# Changing a helical minibinder against a Kaiserbacteria repressor

The target, a repressor from Candidatus Kaiserbacteria, had this sequence: MKDTKKNRKWIKRRLYALHEQKYVSVHDENYSLSEIGQRLIEENKLWSLSIPKPEKWDGQWHVVVFDIPKQKAHVRISFVRMLQNLGFVYYQRSVWIHRHPCEDEVREIALFHDILPFVSFIKAVHVDGSHILRKHFEDS

The starting binder, 74 residues long, had this one: MSEEEELKKELKEFKKKYKEANKVLDEVWEKFKNNKRMSAEEAAYFLELAIRAIKAQRDYRDFKFKYQERKQKR

In silico complex, binder last:
């Protein structure tokens, strides 16, 4: 609390820069988040997503497969990092696997990046290398 | 203290700051979502908190990814 008062002049400079970067909108000397600012909020909420661990495993592997166009390379990088943050395991090129139900979380991430048409969800009762996958999720 | 134990302690410290940052961001986002009329000083205060918290979140994620990569190479 007291540190915020000491930072008042620095905060004033910061606000001017944030307005120039279009993160805030100004109306009658009042501030609100712009569309760009709201997108920043949405992105950071996605980083806070987690996949619930059920009491009992449903016996299915939850597989995400994607084919994102080359011109969206920056989006693909962000998407993959968010999958990694959720605990997905790399299986092979553009194929990532989770032990637990995850479609809602992945769909939300894909919608944010506007790539949902390029993402597919598969539930599998068996995948090659399942022993290694089981150990990964037990050790994590 | 071994290198691995030091890395685990450092990861724990990043995770603690990450959890605090999540709480701060939740409060900031609710403030902006529910208040369309902030003064310049209020907006700057809450945005500065948000930026610090976002940096803490990124720091944790970056460290976690590096730690996991080192663990796999061991």
């Amino acid at each position: 609390m007291k540190d915020t008062k000491k930072n008042r002049k620095w905060i004033k400079r910061r606000l001017y820069a944030l307005h120039e970067q279009k993160y805030v909108s100004v109306h009658d000397e009042n501030y609100s988040l712009s569309e760009i600012g709201q997108r920043l909020i949405e992105e950071n909420k996605l980083w806070s997503l987690s996949i619930p661990k059920p009491e009992k495993w449903d016996g299915q592997w939850h597989v995400v497969v994607f084919d994102i166009p080359k011109q969206k390379a920056h989006v693909r990088i962000s998407f993959v990092r968010m999958l990694q943050n959720l605990g997905f395991v790399y299986y092979q090129r553009s194929v990532w696997i989770h032990r637990h139900p995850c479609e809602d979380e992945v769909r939300e991430i894909a919608l944010f990046h506007d790539i949902l048409p390029f993402v597919s969800f598969i539930k599998a009762v068996h995948v090659d290398g399942s022993h290694i996958l089981r150990k990964h999720f037990e050790d994590s | 203290m071994s290198e691995e134990e030091e890395l685990k302690k450092e990861l724990k410290e990043f995770k603690k700051k990450y959890k605090e940052a999540n709480k701060v961001l939740d409060e900031v986002w609710e403030k902006f979502k529910n208040n369309k009329r902030m003064s310049a000083e209020e907006a700057a205060y809450f945005l500065e908190l948000a930026i610090r918290a976002i940096k803490a979140q990124r720091d944790y994620r970056d460290f976690k990814f590096k730690y996991q990569e080192r663990k796999q190479k061991r």

The site ran from the target's helical I11, L15 and L18, across strand residues Y31 and L33, to a helical stretch from L40 to S48 and to N85. The binder met it with two helices and their connecting loop. All structures were computed, so every effect on binding is a prediction rather than a measurement. Each mutant was made from, and compared with, the best design so far, called the reference.

Mutant 1. R61S shortened an arginine in the binder's second helix that had packed on the target's W47. Once it was in the sequence, predicted affinity was lower. No reliable bound structure emerged. Arginine can lay its long side chain across a tryptophan ring, and serine probably could not replace that contact.

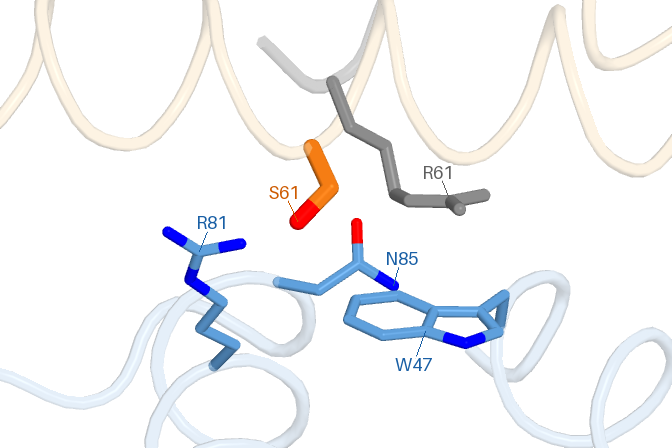
R61S beside target W47, R81 and N85, with the old side chain gray, the new one orange and target residues blue. In every panel, a dashed line is a polar contact in that particular model; the description keeps to bonds found in a majority of the models.

Mutant 2. I54T and K64T put threonines in the second helix, where I54 had rested on target L40 and N44, and K64 had hydrogen-bonded to target N85. Compared with the reference, the pair was predicted to reduce affinity. Its placement was uncertain. Threonine offers less nonpolar surface than isoleucine and less reach than lysine, so either change could have been responsible.

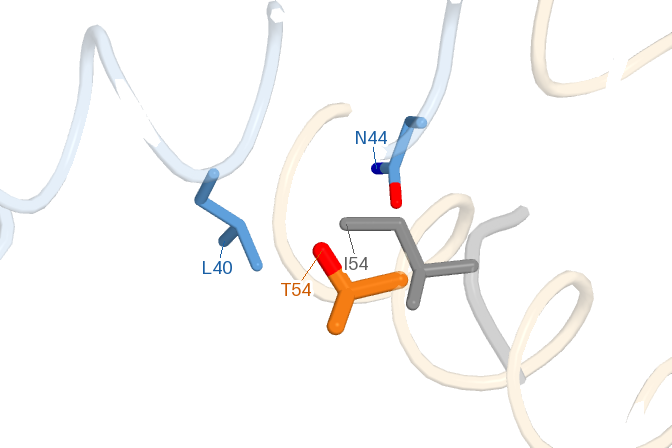
I54T with target L40 and N44.

Mutant 3. Q57L replaced a glutamine that grazed target N44 and S48, while R61Y exchanged the arginine on target W47 for an aromatic ring. The computed binding outlook was strongly negative. Without a dependable model of the complex, neither the loss of polar groups nor the new ring could be singled out.

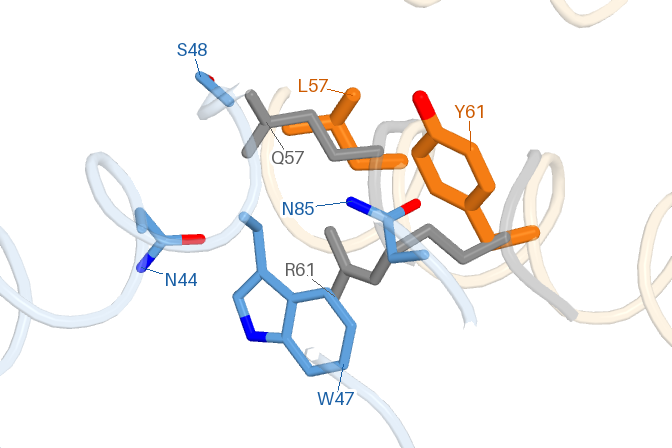
R61Y and Q57L, laid onto the earlier design's pose, with target N44, W47, S48 and N85.

Mutant 4. A43V enlarged a second-helix alanine lying against target Y31. With valine in place, predicted affinity was about the same. V43 touched target L15 as well as Y31, and binder L25 and E48 gained packing on target N44 and R14, respectively. However, binder M38 lost its backbone hydrogen bond to Y31, which may have offset the gains.

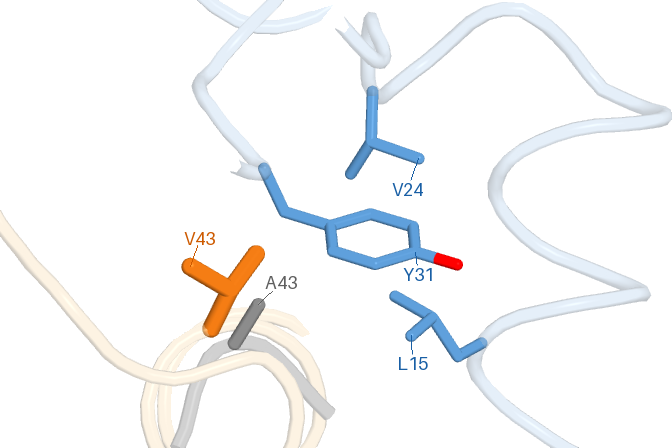
A43V among target L15, V24 and Y31.

Mutant 5. N22Y replaced a first-helix asparagine that only brushed target S48, and K64Y replaced the lysine bonded to target N85. Relative to the reference, these changes were predicted to weaken binding. The binder could not be positioned with confidence. Both mutants lacking K64 had now fared worse, suggesting that its bond mattered, although each carried another change.

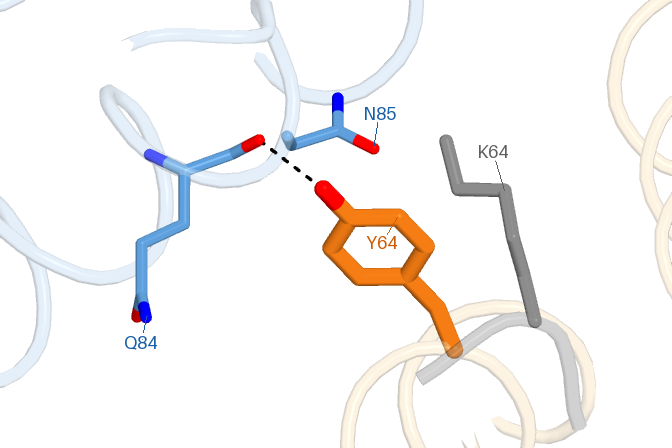
K64Y near target Q84 and N85.

Mutant 6. W29Y altered the first-helix tryptophan covering target I41 and K45, and E48D shortened a second-helix glutamate that just reached target R14. The predicted outlook for binding was neutral. Y29 kept K45 but lost I41, while D48 packed on target W10 and formed a salt bridge with R14. Binder L47 also picked up target L33. Losses and gains may have cancelled.

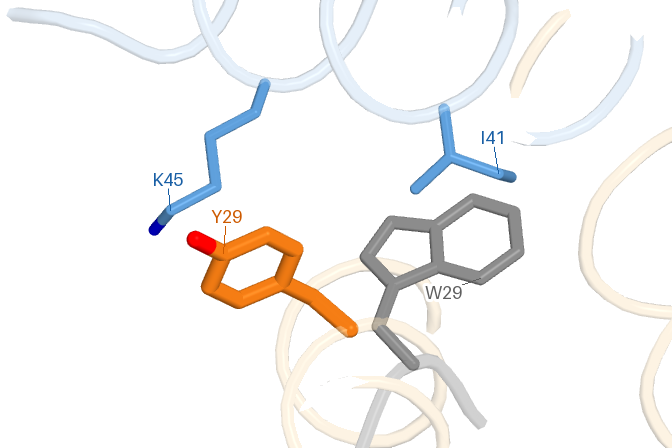
W29Y with target I41 and K45.

Mutant 7. A40V added bulk near the start of the binder's second helix, where alanine had packed on target Y31. Once valine was there, predicted affinity fell. The modelling gave no trustworthy arrangement, but a branched side chain may have been too large for this spot.

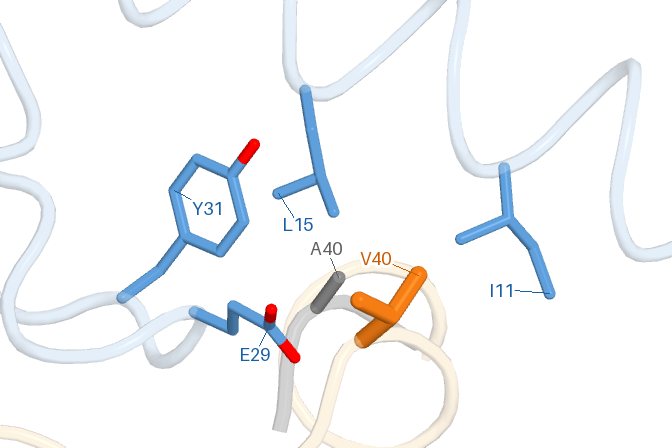
A40V with target I11, L15, E29 and Y31.

Mutant 8. R61E reversed the charge of the binder residue lying on target W47. Against the reference, it was predicted to reduce affinity sharply, and the bound position was unresolved. An aromatic face attracts a cation but not a carboxylate, which could explain why glutamate cost more than serine had.

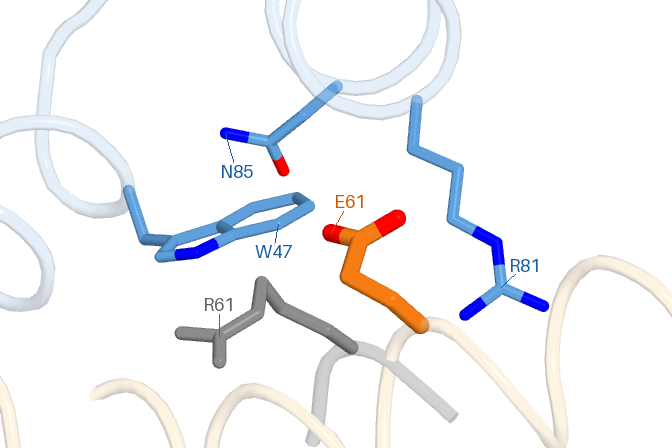
R61E near target W47, R81 and N85.

Mutant 9. W29F put a smaller ring over target I41 and K45, and I54Q put a polar side chain where isoleucine had met target L40 and N44. The computed outlook was essentially neutral. F29 retained both partners, whereas Q54 left L40 but packed on and hydrogen-bonded to N44. Binder L25 gained contact with target N44, and binder Q57 with target W47. The new interactions may have compensated for lost nonpolar surface.

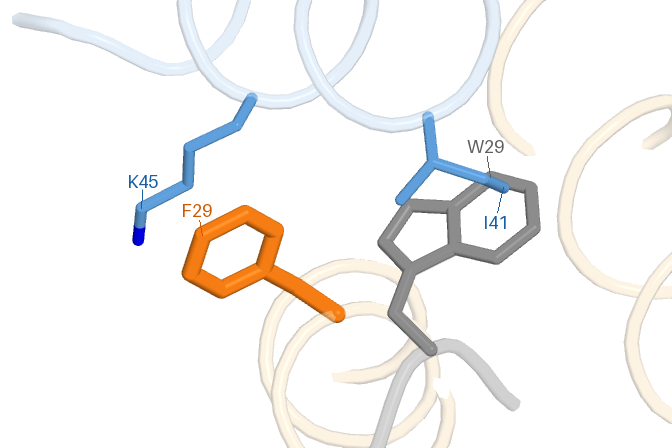
W29F against target I41 and K45.

Mutant 10. Q57I replaced the glutamine skimming target N44 and S48, and F65W enlarged a second-helix ring resting on target Q84 and N85. With both in the sequence, expected affinity was lower. No convincing complex was obtained. As in mutant 3, a nonpolar residue at binder position 57 accompanied a decline, but the larger ring could equally have caused it.

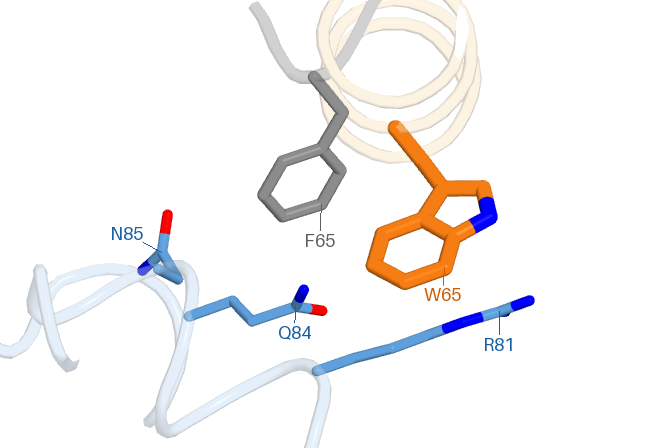
F65W beside target R81, Q84 and N85.

Mutant 11. A40S added a hydroxyl to the binder alanine on target Y31. Compared with the reference, it was predicted to lower affinity. The fit to the target was uncertain. Even this small addition may have crowded the site or buried a polar group without a partner.

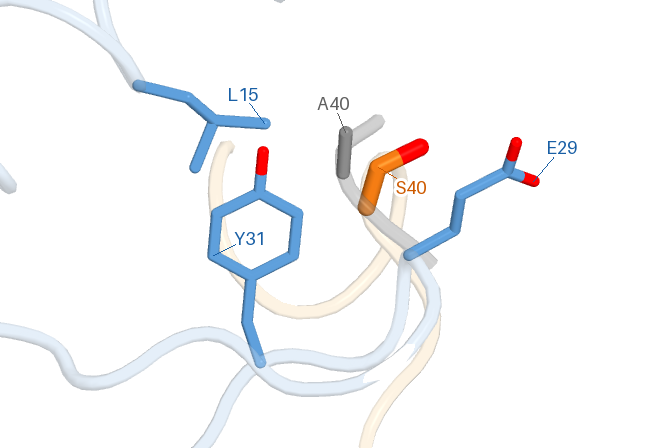
A40S with target L15, E29 and Y31.

Mutant 12. R37F replaced an arginine in the binder's loop that had packed on target N30. The predicted binding outlook was neutral. F37 spread over target H27, N30 and S32, but these are polar residues, and covering them with a nonpolar ring probably earned little.

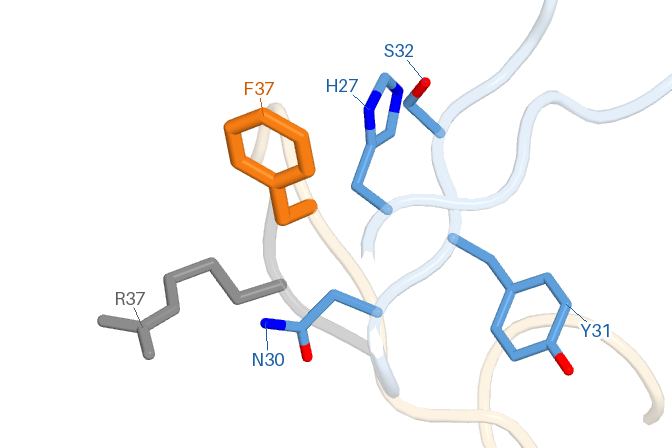
R37F with target H27, N30, Y31 and S32.

Mutant 13. W29M substituted a flexible chain for the binder's ring on target I41 and K45. Once it was made, predicted affinity dropped, and no well-defined complex remained. Tyrosine and phenylalanine had been tolerated here, albeit alongside other changes, so a broad, rigid ring seemed to suit this surface.

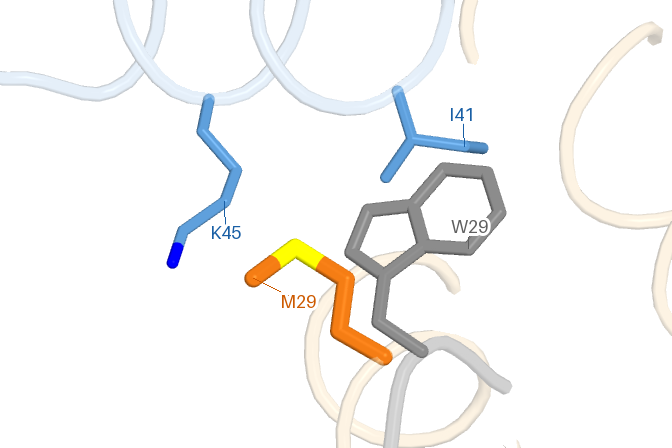
W29M with target I41 and K45.

Mutant 14. A40G removed the binder's methyl group from target Y31. Relative to the reference, it was predicted to preserve affinity. G40 made only glancing contact with target I11, L15 and Y31. Binder E48 gained packing on target R14, while binder A44 lost target I11. The position apparently tolerated subtraction better than addition.

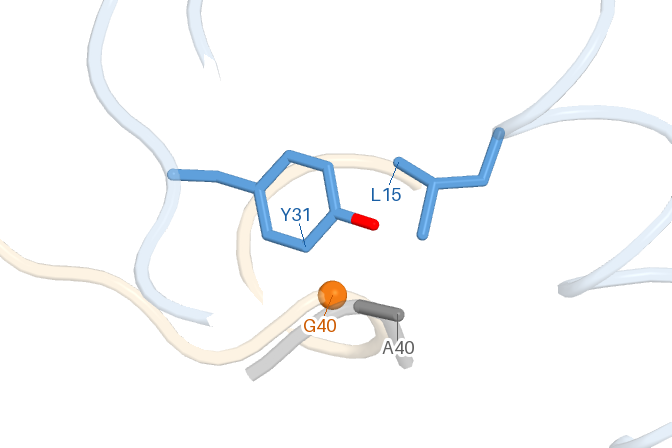
A40G beside target L15 and Y31.

Mutant 15. A40Y placed a large ring where the same alanine had met target Y31. The computed binding outlook was negative. The model could not settle the binder reliably, and the result, like those for valine and serine, was consistent with a shortage of room.

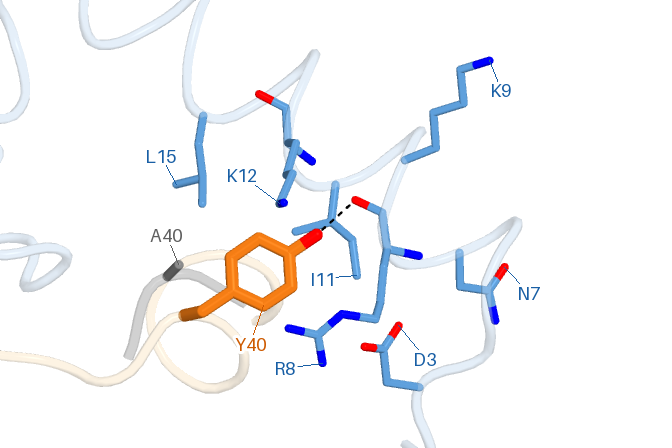
A40Y with target D3, N7, R8, K9, I11, K12 and L15.

Mutant 16. M38K changed the loop methionine whose backbone hydrogen-bonded to the backbone of target Y31. With lysine in the sequence, predicted affinity was far higher, and this mutant became the reference. K38 made the same backbone bond, so its contacts did not explain the gain. Lysine may simply have suited a solvent-facing loop position better.

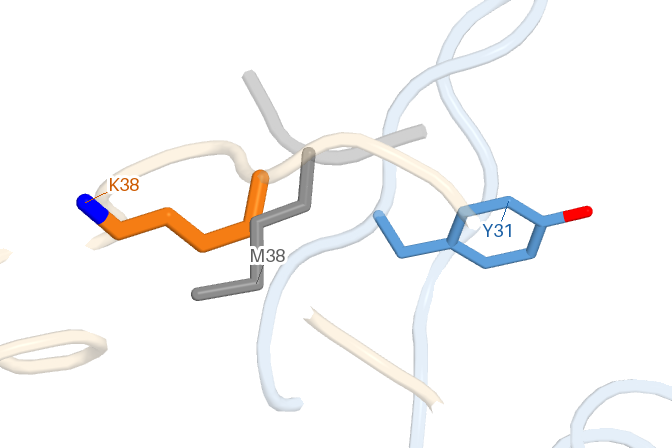
M38K next to target Y31.

Mutant 17. R61H, added to M38K, replaced the arginine on target W47 with histidine. Compared with the new reference, it was predicted to reduce affinity greatly. Yet H61 packed on target W47 and N85 and hydrogen-bonded to N85. Binder Q57 also bonded to W47, and binder F65 gained packing on target W47 and R81. These extra contacts did not account for the decline, which perhaps reflected the loss of arginine's length and positive charge.

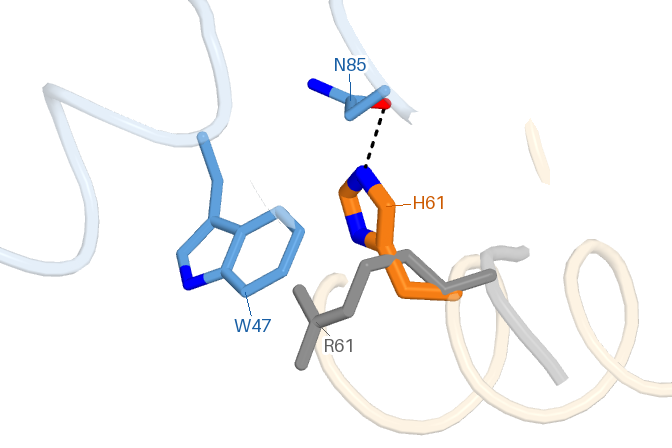
R61H with target W47 and N85.

Mutant 18. A40G and E48D were added together to M38K. In this reference, binder A40 lay on target Y31, and binder E48 packed on target W10 and formed a salt bridge with R14. The predicted binding outlook was positive, and both changes were kept. G40 lightly touched target I11, L15, E29 and Y31, while D48 packed on W10 and R14 without the salt bridge. The shorter side chains may have let the helix seat better, but the contacts offered no clear explanation. Each change had appeared in a neutral mutant before M38K, and neither could be credited alone.

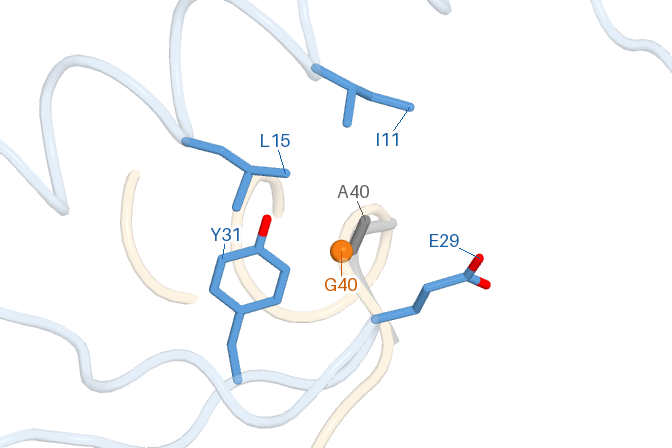
A40G with target I11, L15, E29 and Y31.

The best design carried M38K, A40G and E48D. It had a confidently modelled interface and was predicted to bind far better than the start. Its sequence was: MSEEEELKKELKEFKKKYKEANKVLDEVWEKFKNNKRKSGEEAAYFLDLAIRAIKAQRDYRDFKFKYQERKQKR

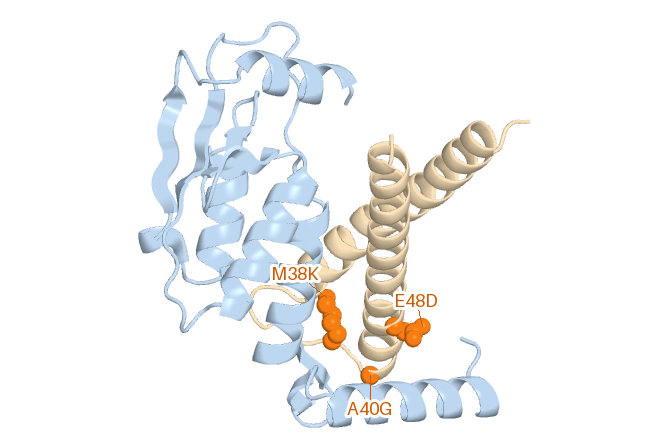
The final complex, with the target pale blue, the binder pale orange and side chains that differ from the start as orange spheres.

Against this target, the predictions favored arginine at binder position 61 over target W47, and an aromatic ring at position 29 over target I41 and K45. They favored lysine over methionine at position 38, whose backbone paired with target Y31, and only alanine or glycine at position 40. Aspartate at position 48, facing target W10 and R14, was favored together with that glycine.

Evidence for keeping binder Q57 near target N44 and K64 on target N85 was weaker, coming only from paired changes. Binder I54 packed on target L40 and N44, although glutamine was tolerated there in one pair. Binder A44 and L47 covered the target's nonpolar I11, L15, L18 and L33 but were never varied. The predictions argued against replacing R61, enlarging position 40 or removing the ring at 29, and additional contacts alone did not signal better predicted binding.